Side-chain requirements for an antibody Fv against Sm D2

The site on small nuclear ribonucleoprotein Sm D2 from leotiomyceta poses a problem of mixed chemistry. Its strands expose leucine, isoleucine and methionine next to lysine and arginine, and a neighbouring helix adds small polar groups and backbone. A binder has to cover the nonpolar surface without stranding charges or hydrogen-bonding groups away from water. All structures here are predicted, and every statement about binding rests on a computed assessment of their interfaces, not on measurement.

Target sequence: MVDAKIQELMSKPRSELTEYEVAQVEEHELTTGPLSILQTAVRSRTQVLISCRNNRKILARVKAFDRHCNMVLENAKEMWTETPRLSNGSMGRKVNKDRFISKLFLRGDSVILVLLS

Starting Fv: VH: DVQLQESGPSLVKPSQTLSLTCSVTGDTRRLVLWSWIRKFPGNRLEYMGYVTYKDDILYNPSLKSRISITRDTSKNQYYLDLNSVTTEDTATYYCANNGPEYWGQGTLVTVSA VL: DIVLTQSPATLSVTPGNSVSLSCRASQSVFRLLHWYQQKSHESPRLLIKAASTRASGIPSRFSGSGSGTDFTLSINSVETEDFGMYFCQQLFSDPWTFGGGTKLEIK

Modelled complex:
């Protein structure tokens, strides 16, 4: 019953919803999927693991987020792999790289996956 | 809590397609990753692949041409199809969610003529 | 693929004693390593997340440490229900991979 009501509301444009109905949809969004994980991470100050579309992994504390999964991250450790070219033109051995970023804005559309760590 | 249950055949002939279903029940609100993992005789575990809540897919390169993972969110089910099986695909198959944080009971699939 | 080498392959211990299980990665996985327990005829159970964080409901006698390539699962005062297989798993590089396991058995 409640799930069916929320599904009906989510099928409509936000402009067609009352303020009360928008609040119901937003509460549902905060309790499901990646927003639930992000809300938990902000509340408990735990780190999250984020996989990004540019082949980067980020381990960070989430300072803030929005409903599009845009995030302000703090103390982020960005991790990735590079394959350098050798002087003879062939591919060398894979090398793991990281860097620390004290504060990072991450666009939600670059996010593949968020897991609590 | 979340409960996962694998279902499908326990015996498959070589060259056929292995098809398994995972039924997911319980509090599924925090699930973001739907995966299949198998355990070979001798205790070797292999991460076969996953699909995310955004329908992004990753398959283990060793299986890339043979594997398909799909979801049916209306049924709270997701599926494994593994084509052209050989006796080397004999394993216990697990469905799993998130990191994996939740595991199914596992189903033994034997590939034998 | 990142290879995870677990040692020893088998570890015999008397209940009440403490043990350490090793997992070594072929290249750095930073802290992105999980530990699992699998008892006979059961599915794996997540013990430790991200090298050192106990999963929900895991007794405090389990602890994890390490980063980079060298990781340790410690069990303080082993209990009879702790016997079984232990696996590590890296979550840094696709495809995600598991170690070969350590069997913990009664001495």
């Amino acid at each position: 019953m409640v799930d069916a009501k929320i599904q009906e509301l989510m099928s409509k444009p936000r402009s067609e919803l009352t303020e009360y109905e928008v609040a119901q949809v937003e509460e549902h969004e905060l309790t499901t999927g990646p927003l639930s994980i992000l809300q938990t991470a902000v509340r408990s100050r735990t780190q999250v693991l984020i996989s990004c579309r540019n082949n980067r992994k980020i381990l960070a504390r989430v300072k803030a987020f929005d409903r599009h999964c845009n995030m302000v991250l703090e103390n982020a450790k960005e991790m990735w792999t590079e394959t350098p070219r050798l002087s003879n033109g062939s591919m060398g051995r894979k090398v793991n790289k990281d860097r620390f970023i004290s504060k990072l804005f991450l666009r939600g559309d670059s996010v593949i996956l968020v897991l609590l760590s | 809590d979340v409960q996962l249950q694998e279902s499908g055949p326990s015996l498959v002939k070589p060259s056929q397609t292995l098809s398994l279903t995972c039924s997911v029940t319980g509090d599924t609100r925090r699930l973001v990753l739907w995966s299949w993992i198998r355990k070979f005789p001798g205790n070797r575990l292999e991460y076969m692949g996953y699909v995310t809540y955004k329908d992004d897919i990753l398959y283990n390169p060793s299986l890339k041409s043979r594997i398909s993972i799909t979801r049916d969110t209306s049924k709270n089910q997701y599926y494994l199809d593994l084509n052209s099986v050989t006796t080397e695909d004999t394993a216990t198959y697990y469905c799993a969610n998130n990191g994996p944080e939740y595991w199914g009971q596992g189903t033994l699939v034997t590939v034998s003529a | 693929d990142i290879v995870l080498t677990q040692s020893p392959a088998t570890l015999s211990v008397t209940p009440g004693n403490s043990v350490s299980l090793s997992c070594r990665a072929s290249q750095s996985v930073f802290r992105l390593l999980h530990w699992y327990q699998q008892k006979s005829h059961e599915s794996p159970r997540l013990l430790i997340k991200a090298a050192s964080t106990r999963a929900s409901g895991i007794p405090s006698r389990f602890s994890g440490s390490g980063s980079g390539t060298d990781f340790t699962l410690s069990i303080n005062s082993v209990e009879t229900e702790d016997f079984g297989m232990y696996f590590c798993q890296q979550l840094f590089s696709d495809p995600w991979t598991f170690g070969g396991g350590t069997k913990l058995e009664i001495k």

Binder residues carry the prefix H: or L: for the heavy or light chain, and target residues have none. Numbering is sequential along each chain and follows no antibody scheme. Each mutant is made from, and compared with, the working design, which is the highest-ranking design up to that point.

In the starting model, the heavy chain meets the helical region from Thr31 to Ile37 and reaches Arg53, Ile112 and Leu115. The light chain lies across Leu49, Leu59 and Met79 and the stretch from Asn96 to Asp98.

The first mutant, L:D94G in CDR-L3, ranks lower than the starting design. L:Asp94 only grazes Lys57, yet with glycine in its place the Fv is no longer docked with confidence. The carboxylate may offer useful attraction to the lysine even at a distance, or glycine may leave the loop too flexible. The aspartate stays.

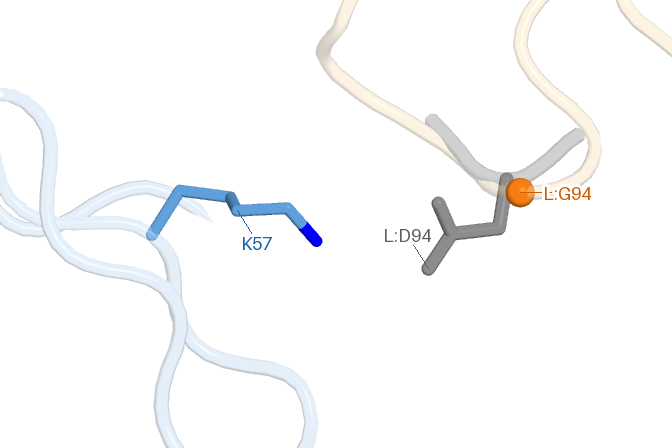
The L:D94G edit beside Lys57, with the old side chain in gray, the new one in orange and target residues in blue, as in all the close-ups. Only one of the repeated predictions is pictured each time, with dashes for its possible hydrogen bonds; the text follows the consensus of the predictions, so the two can differ.

With H:T52G/L:F30K, computed binding goes down sharply, and the model gives no reliable placement. H:Thr52 in CDR-H2 makes only marginal contact with Ile112, whereas L:Phe30 in CDR-L1 rests against Met79, Asn96, Lys97 and Asp98. Exchanging that ring for a flexible cation near Lys97 could be costly, but so could a glycine in CDR-H2, and the pair does not separate the two. Neither edit is kept.

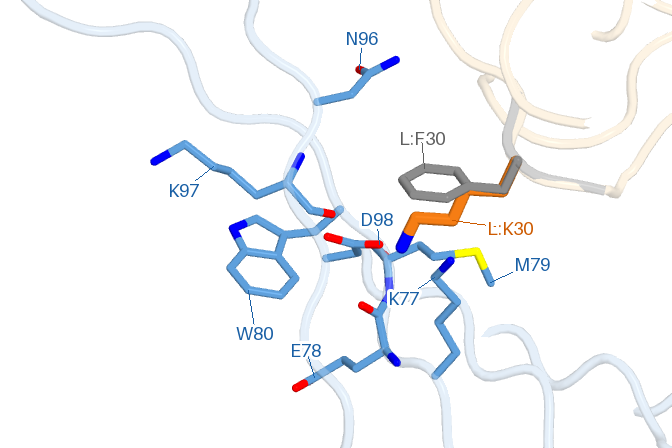
The L:F30K edit, laid onto the earlier design's pose, with Lys77, Met79, Trp80 and Asn96 to Asp98.

H:D56N in CDR-H2 leaves the ranking about where it was. H:Asp56 forms a salt bridge with Arg53 and lies against Ile112, and the similarly shaped but neutral asparagine retains only the Ile112 contact. H:Val32 also loses Ile37, while H:Lys54 is no longer close to the like charge of Arg53. Either the salt bridge contributes little, or relief of that repulsion offsets its loss. The working design keeps aspartate.

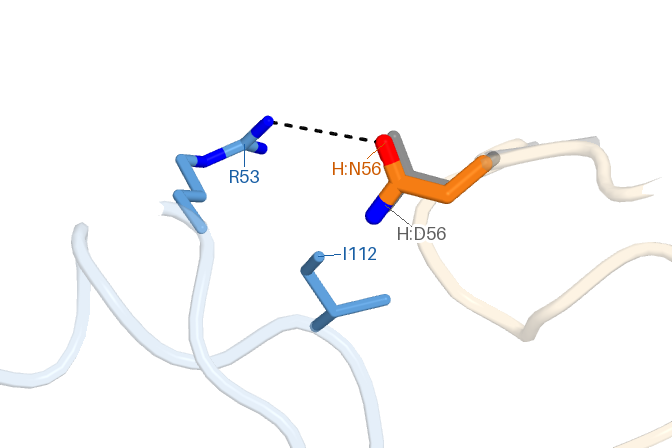
The H:D56N edit with Arg53 and Ile112.

Computed binding goes down with H:R30Y in CDR-H1. The arginine sits at the fringe of Ser36, Ile37 and Thr40, and the tyrosine mutant has no dependable docked structure. Such light contacts do not explain the loss, although a rigid ring may be hard to accommodate beside the helix. The edit is dropped.

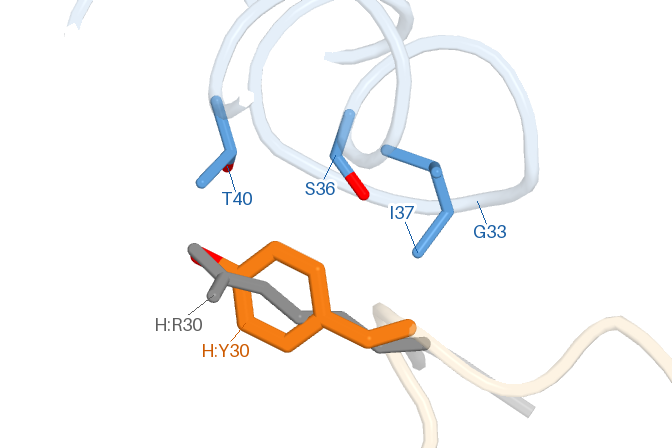
The H:R30Y edit with Gly33, Ser36, Ile37 and Thr40.

The H:D56Q mutant ranks far lower. In place of the aspartate's contacts with Arg53 and Ile112, there is no trustworthy pose at all. Since asparagine removes the same charge without a clear penalty, the likelier cause is the extra methylene of glutamine, which may not suit the space or the loop conformation. H:Asp56 is retained.

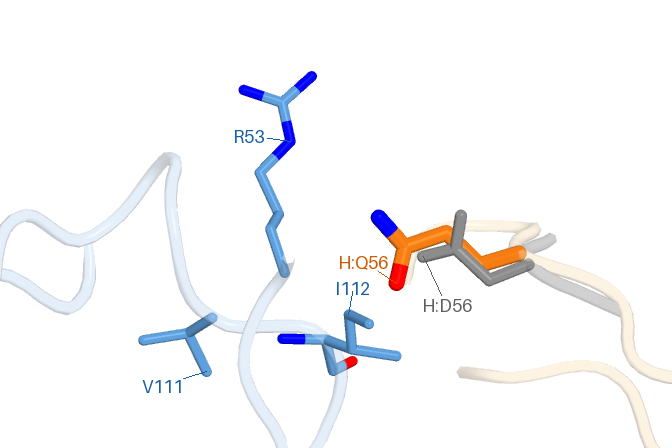
The H:D56Q edit with Arg53, Val111 and Ile112.

L:A50Y in CDR-L2 ranks higher. Alanine hardly reaches Ser117, but tyrosine lies against both Leu49 and Ser117 and forms a hydrogen bond to the backbone of Leu116. L:Arg31 also gains contact with Leu59, while H:Val32 loses Ile37. Tyrosine appears to fill vacant space near the target's C terminus, offering a ring to the leucine and a polar group to the exposed backbone. This mutant becomes the working design.

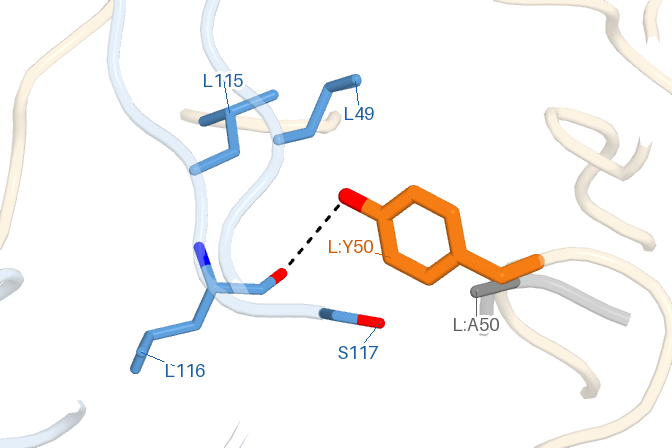
The L:A50Y edit with Leu49, Leu115, Leu116 and Ser117.

For H:L33I/L:L32I, which alters the first CDR of each chain, computed binding goes down. H:Ile33 keeps the leucine's contact with Leu113 and adds Leu115, and H:Tyr50 takes up a contact with Leu113 as H:Val32 loses one. L:Ile32 still meets Leu49 and Met79 but no longer Leu59. Both edits preserve hydrophobicity while moving the branch closer to the backbone, so shape probably matters, though the loss cannot be assigned to either one. Both leucines remain.

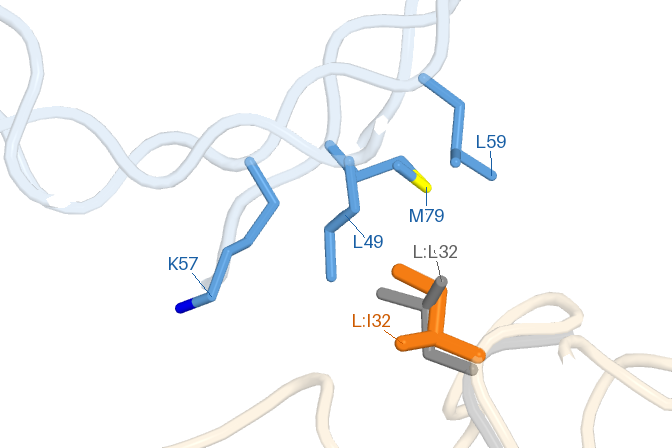
The L:L32I edit with Leu49, Lys57, Leu59 and Met79.

Computed binding goes up with H:R30N/H:K54H. In the working design, H:Arg30 now forms hydrogen bonds to Ser36 and Thr40, and the shorter asparagine keeps only the one to Ser36. H:Lys54 in CDR-H2 bonds to the backbone of Gly108 and Val111 but sits near the positive charge of Arg53; histidine gives up these interactions and just brushes Pro34. H:Tyr53 gains Thr32 and Gly33, while H:Arg29 loses Thr32. Less electrostatic repulsion and a closer fit of H:Tyr53 to the helix could outweigh the lost hydrogen bonds, but neither edit is tested alone. Both enter the working design.

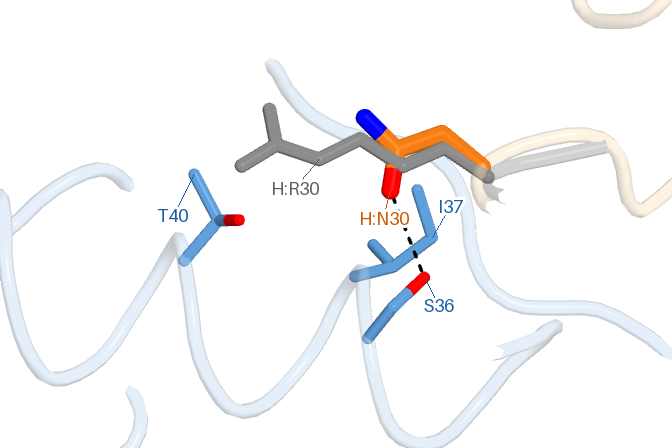
The H:R30N edit with Ser36, Ile37 and Thr40.

H:L31S in CDR-H1 sends computed binding down steeply. The leucine scarcely meets Gly33 and the serine has no persistent target contact, so direct interactions do not account for the size of the drop. Elsewhere, H:Tyr53 loses Thr32 and Gly33 and H:Val32 loses Leu113, against new contacts from H:Arg29 to Thr31, H:Val32 to Ile37 and L:Phe92 to Lys57. This rearrangement suggests that H:Leu31 supports the loop that positions its neighbours. The leucine is kept.

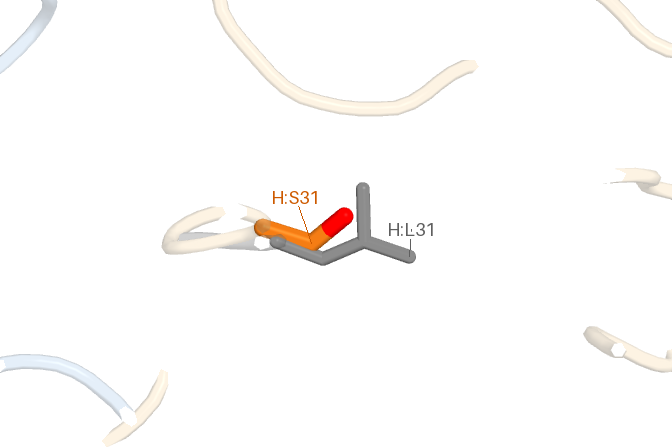
The H:L31S edit, with no target residue close enough to be drawn.

The single edit H:L33N ranks lower. Asparagine still touches Leu113, as leucine does, but H:Tyr53 loses Thr32 and L:Leu32 loses Leu59. An amide facing a leucine probably sheds water without finding a hydrogen-bond partner. Polarity would not explain any cost of isoleucine here, so the shape of leucine may count as well. The working design is unchanged.

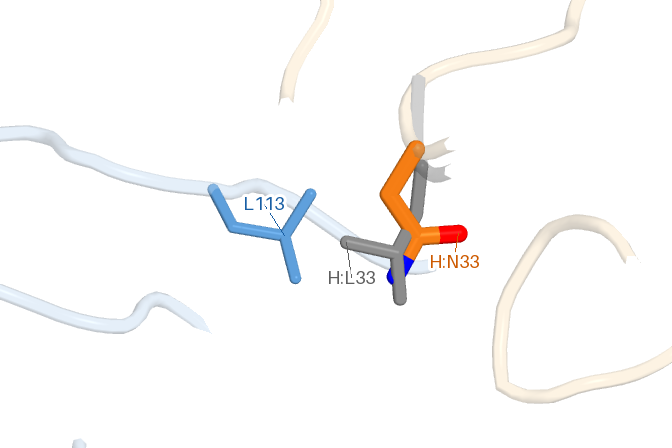
The H:L33N edit with Leu113.

With L:F30Q/L:F92D the design ranks far lower and cannot be placed confidently on the target. In the working design, L:Phe30 covers Lys77, Met79, Asn96 and Asp98, while L:Phe92 in CDR-L3 covers Met79, Trp80 and Asn96 and bonds to Lys57 through its backbone. The rings thus share the surface around Met79, which an amide and a carboxylate are unlikely to bury as well. Their separate contributions are unresolved, and both phenylalanines stay.

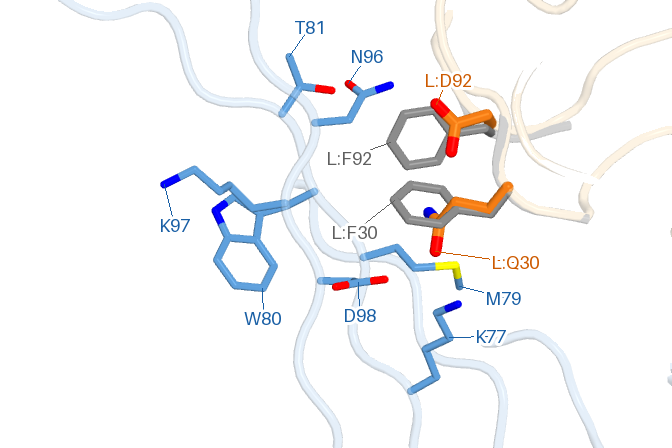
The L:F30Q/L:F92D edits, laid onto the earlier design's pose, with Lys77, Met79, Trp80, Thr81 and Asn96 to Asp98.

H:N98F/L:F30N brings a large fall in computed binding. H:Asn98 in CDR-H3 lies against Leu115 and L:Phe30 against the Met79 patch, and the mutant's pose is too uncertain to assign new contacts. Phenylalanine suits a leucine chemically but may be too bulky here, while asparagine offers little nonpolar surface to Met79. Either could be responsible, and neither is carried forward.

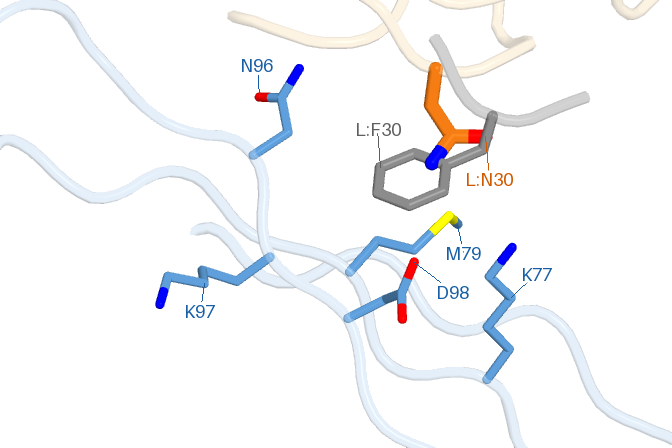
The L:F30N edit with Lys77, Met79, Asn96, Lys97 and Asp98.

The H:V32L/L:F30L mutant ranks far lower, again without a reliable pose. H:Val32 in CDR-H1 fits among Gly33, Pro34 and Leu113, where a longer side chain may crowd the helix. Leucine at L:30 stays nonpolar but lacks the flat face that phenylalanine presents around Met79. Every mutant lacking L:Phe30 has now fallen far, which points to a need for the ring, although each also carries a second edit. The pair is discarded.

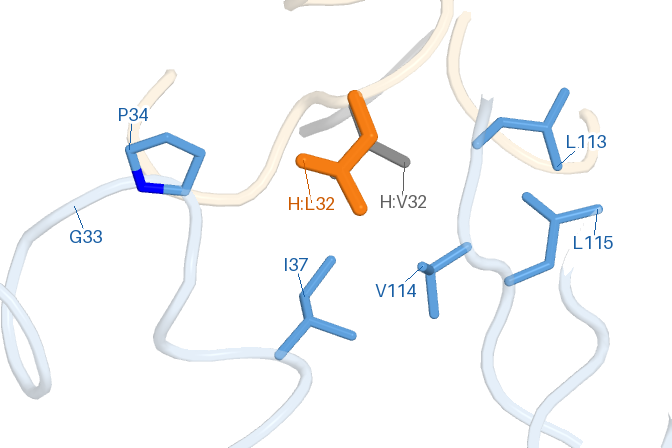
The H:V32L edit with Gly33, Pro34, Ile37 and Leu113 to Leu115.

Computed binding goes up with L:Q27L in CDR-L1. Glutamine only skims Lys94 and Asn96, whereas leucine settles against Lys94, plausibly along the hydrocarbon part of its side chain. L:Arg31 gains a hydrogen bond to Ser117 and L:Phe92 gains packing against Lys57, so some of the benefit may come from the way the whole light chain sits. The edit joins the working design.

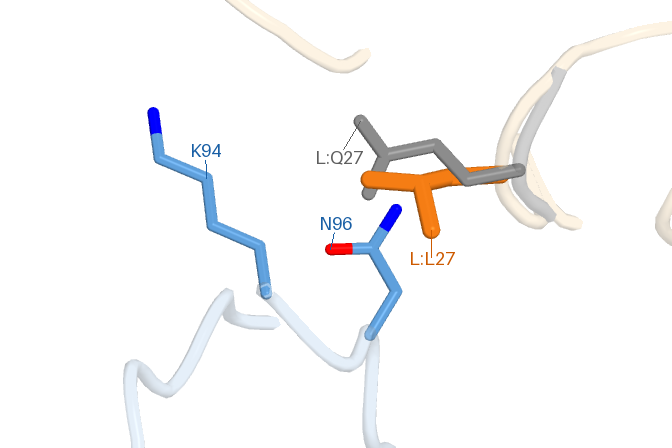
The L:Q27L edit with Lys94 and Asn96.

At the adjacent position, L:S28K leaves computed binding essentially level. Serine and lysine both form a hydrogen bond to Asn96 through their own backbone, which likely explains why so different a side chain has so little effect. The working design retains serine.

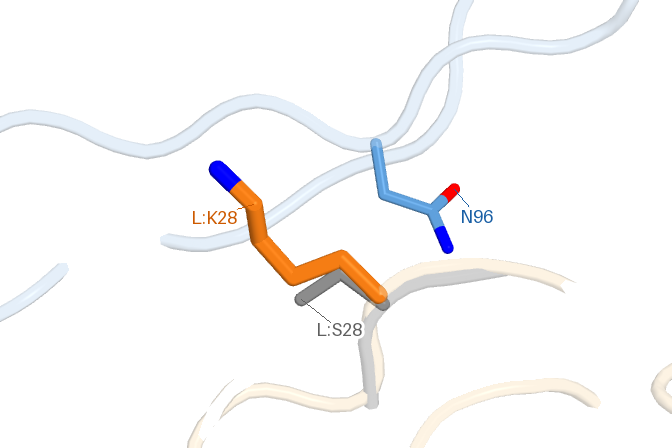
The L:S28K edit with Asn96.

The framework edit L:K49S ranks about the same as the working design. Neither residue makes more than glancing contact with Ser117. New hydrogen bonds link the backbones of H:Gly99 and Ser117, and L:Tyr50 to the backbone of Leu115, but L:Arg31 loses Leu59 and Ser117, and L:Phe92 loses its packing against Lys57. The gains and losses appear to cancel, and the edit is not adopted.

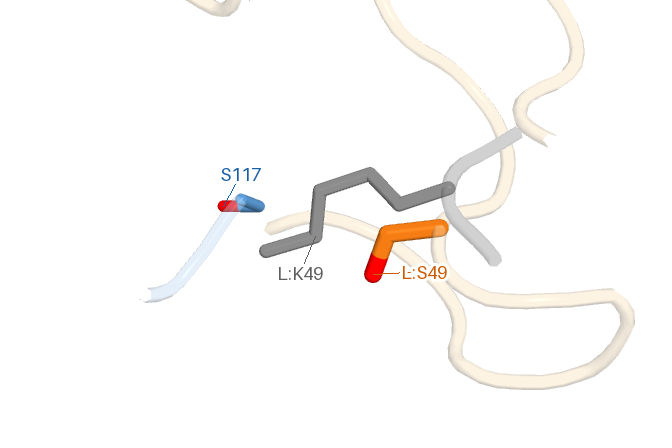
The L:K49S edit with Ser117.

The best design overall is therefore H:R30N/H:K54H/L:Q27L/L:A50Y. It ranks far higher than the start, and its interface is predicted with confidence. In this model L:Asp94 forms a salt bridge with Lys57, consistent with the cost of replacing it, and L:Leu91 and L:Trp96 help cover Leu49 and Leu113, respectively.

Final Fv: VH: DVQLQESGPSLVKPSQTLSLTCSVTGDTRNLVLWSWIRKFPGNRLEYMGYVTYHDDILYNPSLKSRISITRDTSKNQYYLDLNSVTTEDTATYYCANNGPEYWGQGTLVTVSA VL: DIVLTQSPATLSVTPGNSVSLSCRASLSVFRLLHWYQQKSHESPRLLIKYASTRASGIPSRFSGSGSGTDFTLSINSVETEDFGMYFCQQLFSDPWTFGGGTKLEIK

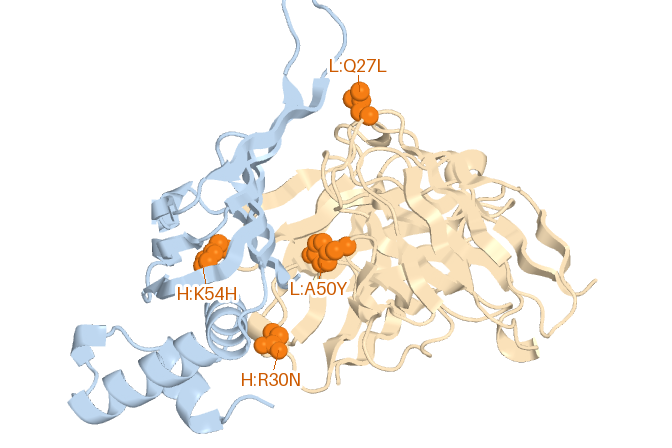
The whole final complex, with the target in pale blue, the binder in pale orange and the side chains that differ from the start as orange spheres.

The predictions favor a binder that covers this target's nonpolar strands with closely fitted side chains. On the light chain, that means tyrosine at L:50 for Leu49 and the C-terminal backbone, leucine at L:27 against Lys94, and aspartate at L:94 facing Lys57. Phenylalanines at L:30 and L:92 and leucine at L:32 also appear to carry the interface around Met79, though that evidence comes from paired edits. On the heavy chain, the predictions favor leucine at H:31 and H:33, a short aspartate or asparagine at H:56, and probably the compact valine at H:32, with H:Tyr53 against the helix. Asparagine at H:30 and histidine at H:54 are favored as a pair, while L:28 and L:49 tolerate the substitutions tried.

The changes to avoid, by the same predictions, are polar replacements for the nonpolar residues at H:31, H:33 and around Met79, tyrosine at H:30, glutamine at H:56 and glycine at L:94. Sparse contact with the target does not make a position safe to change, since it may still support a loop or complement a nearby charge.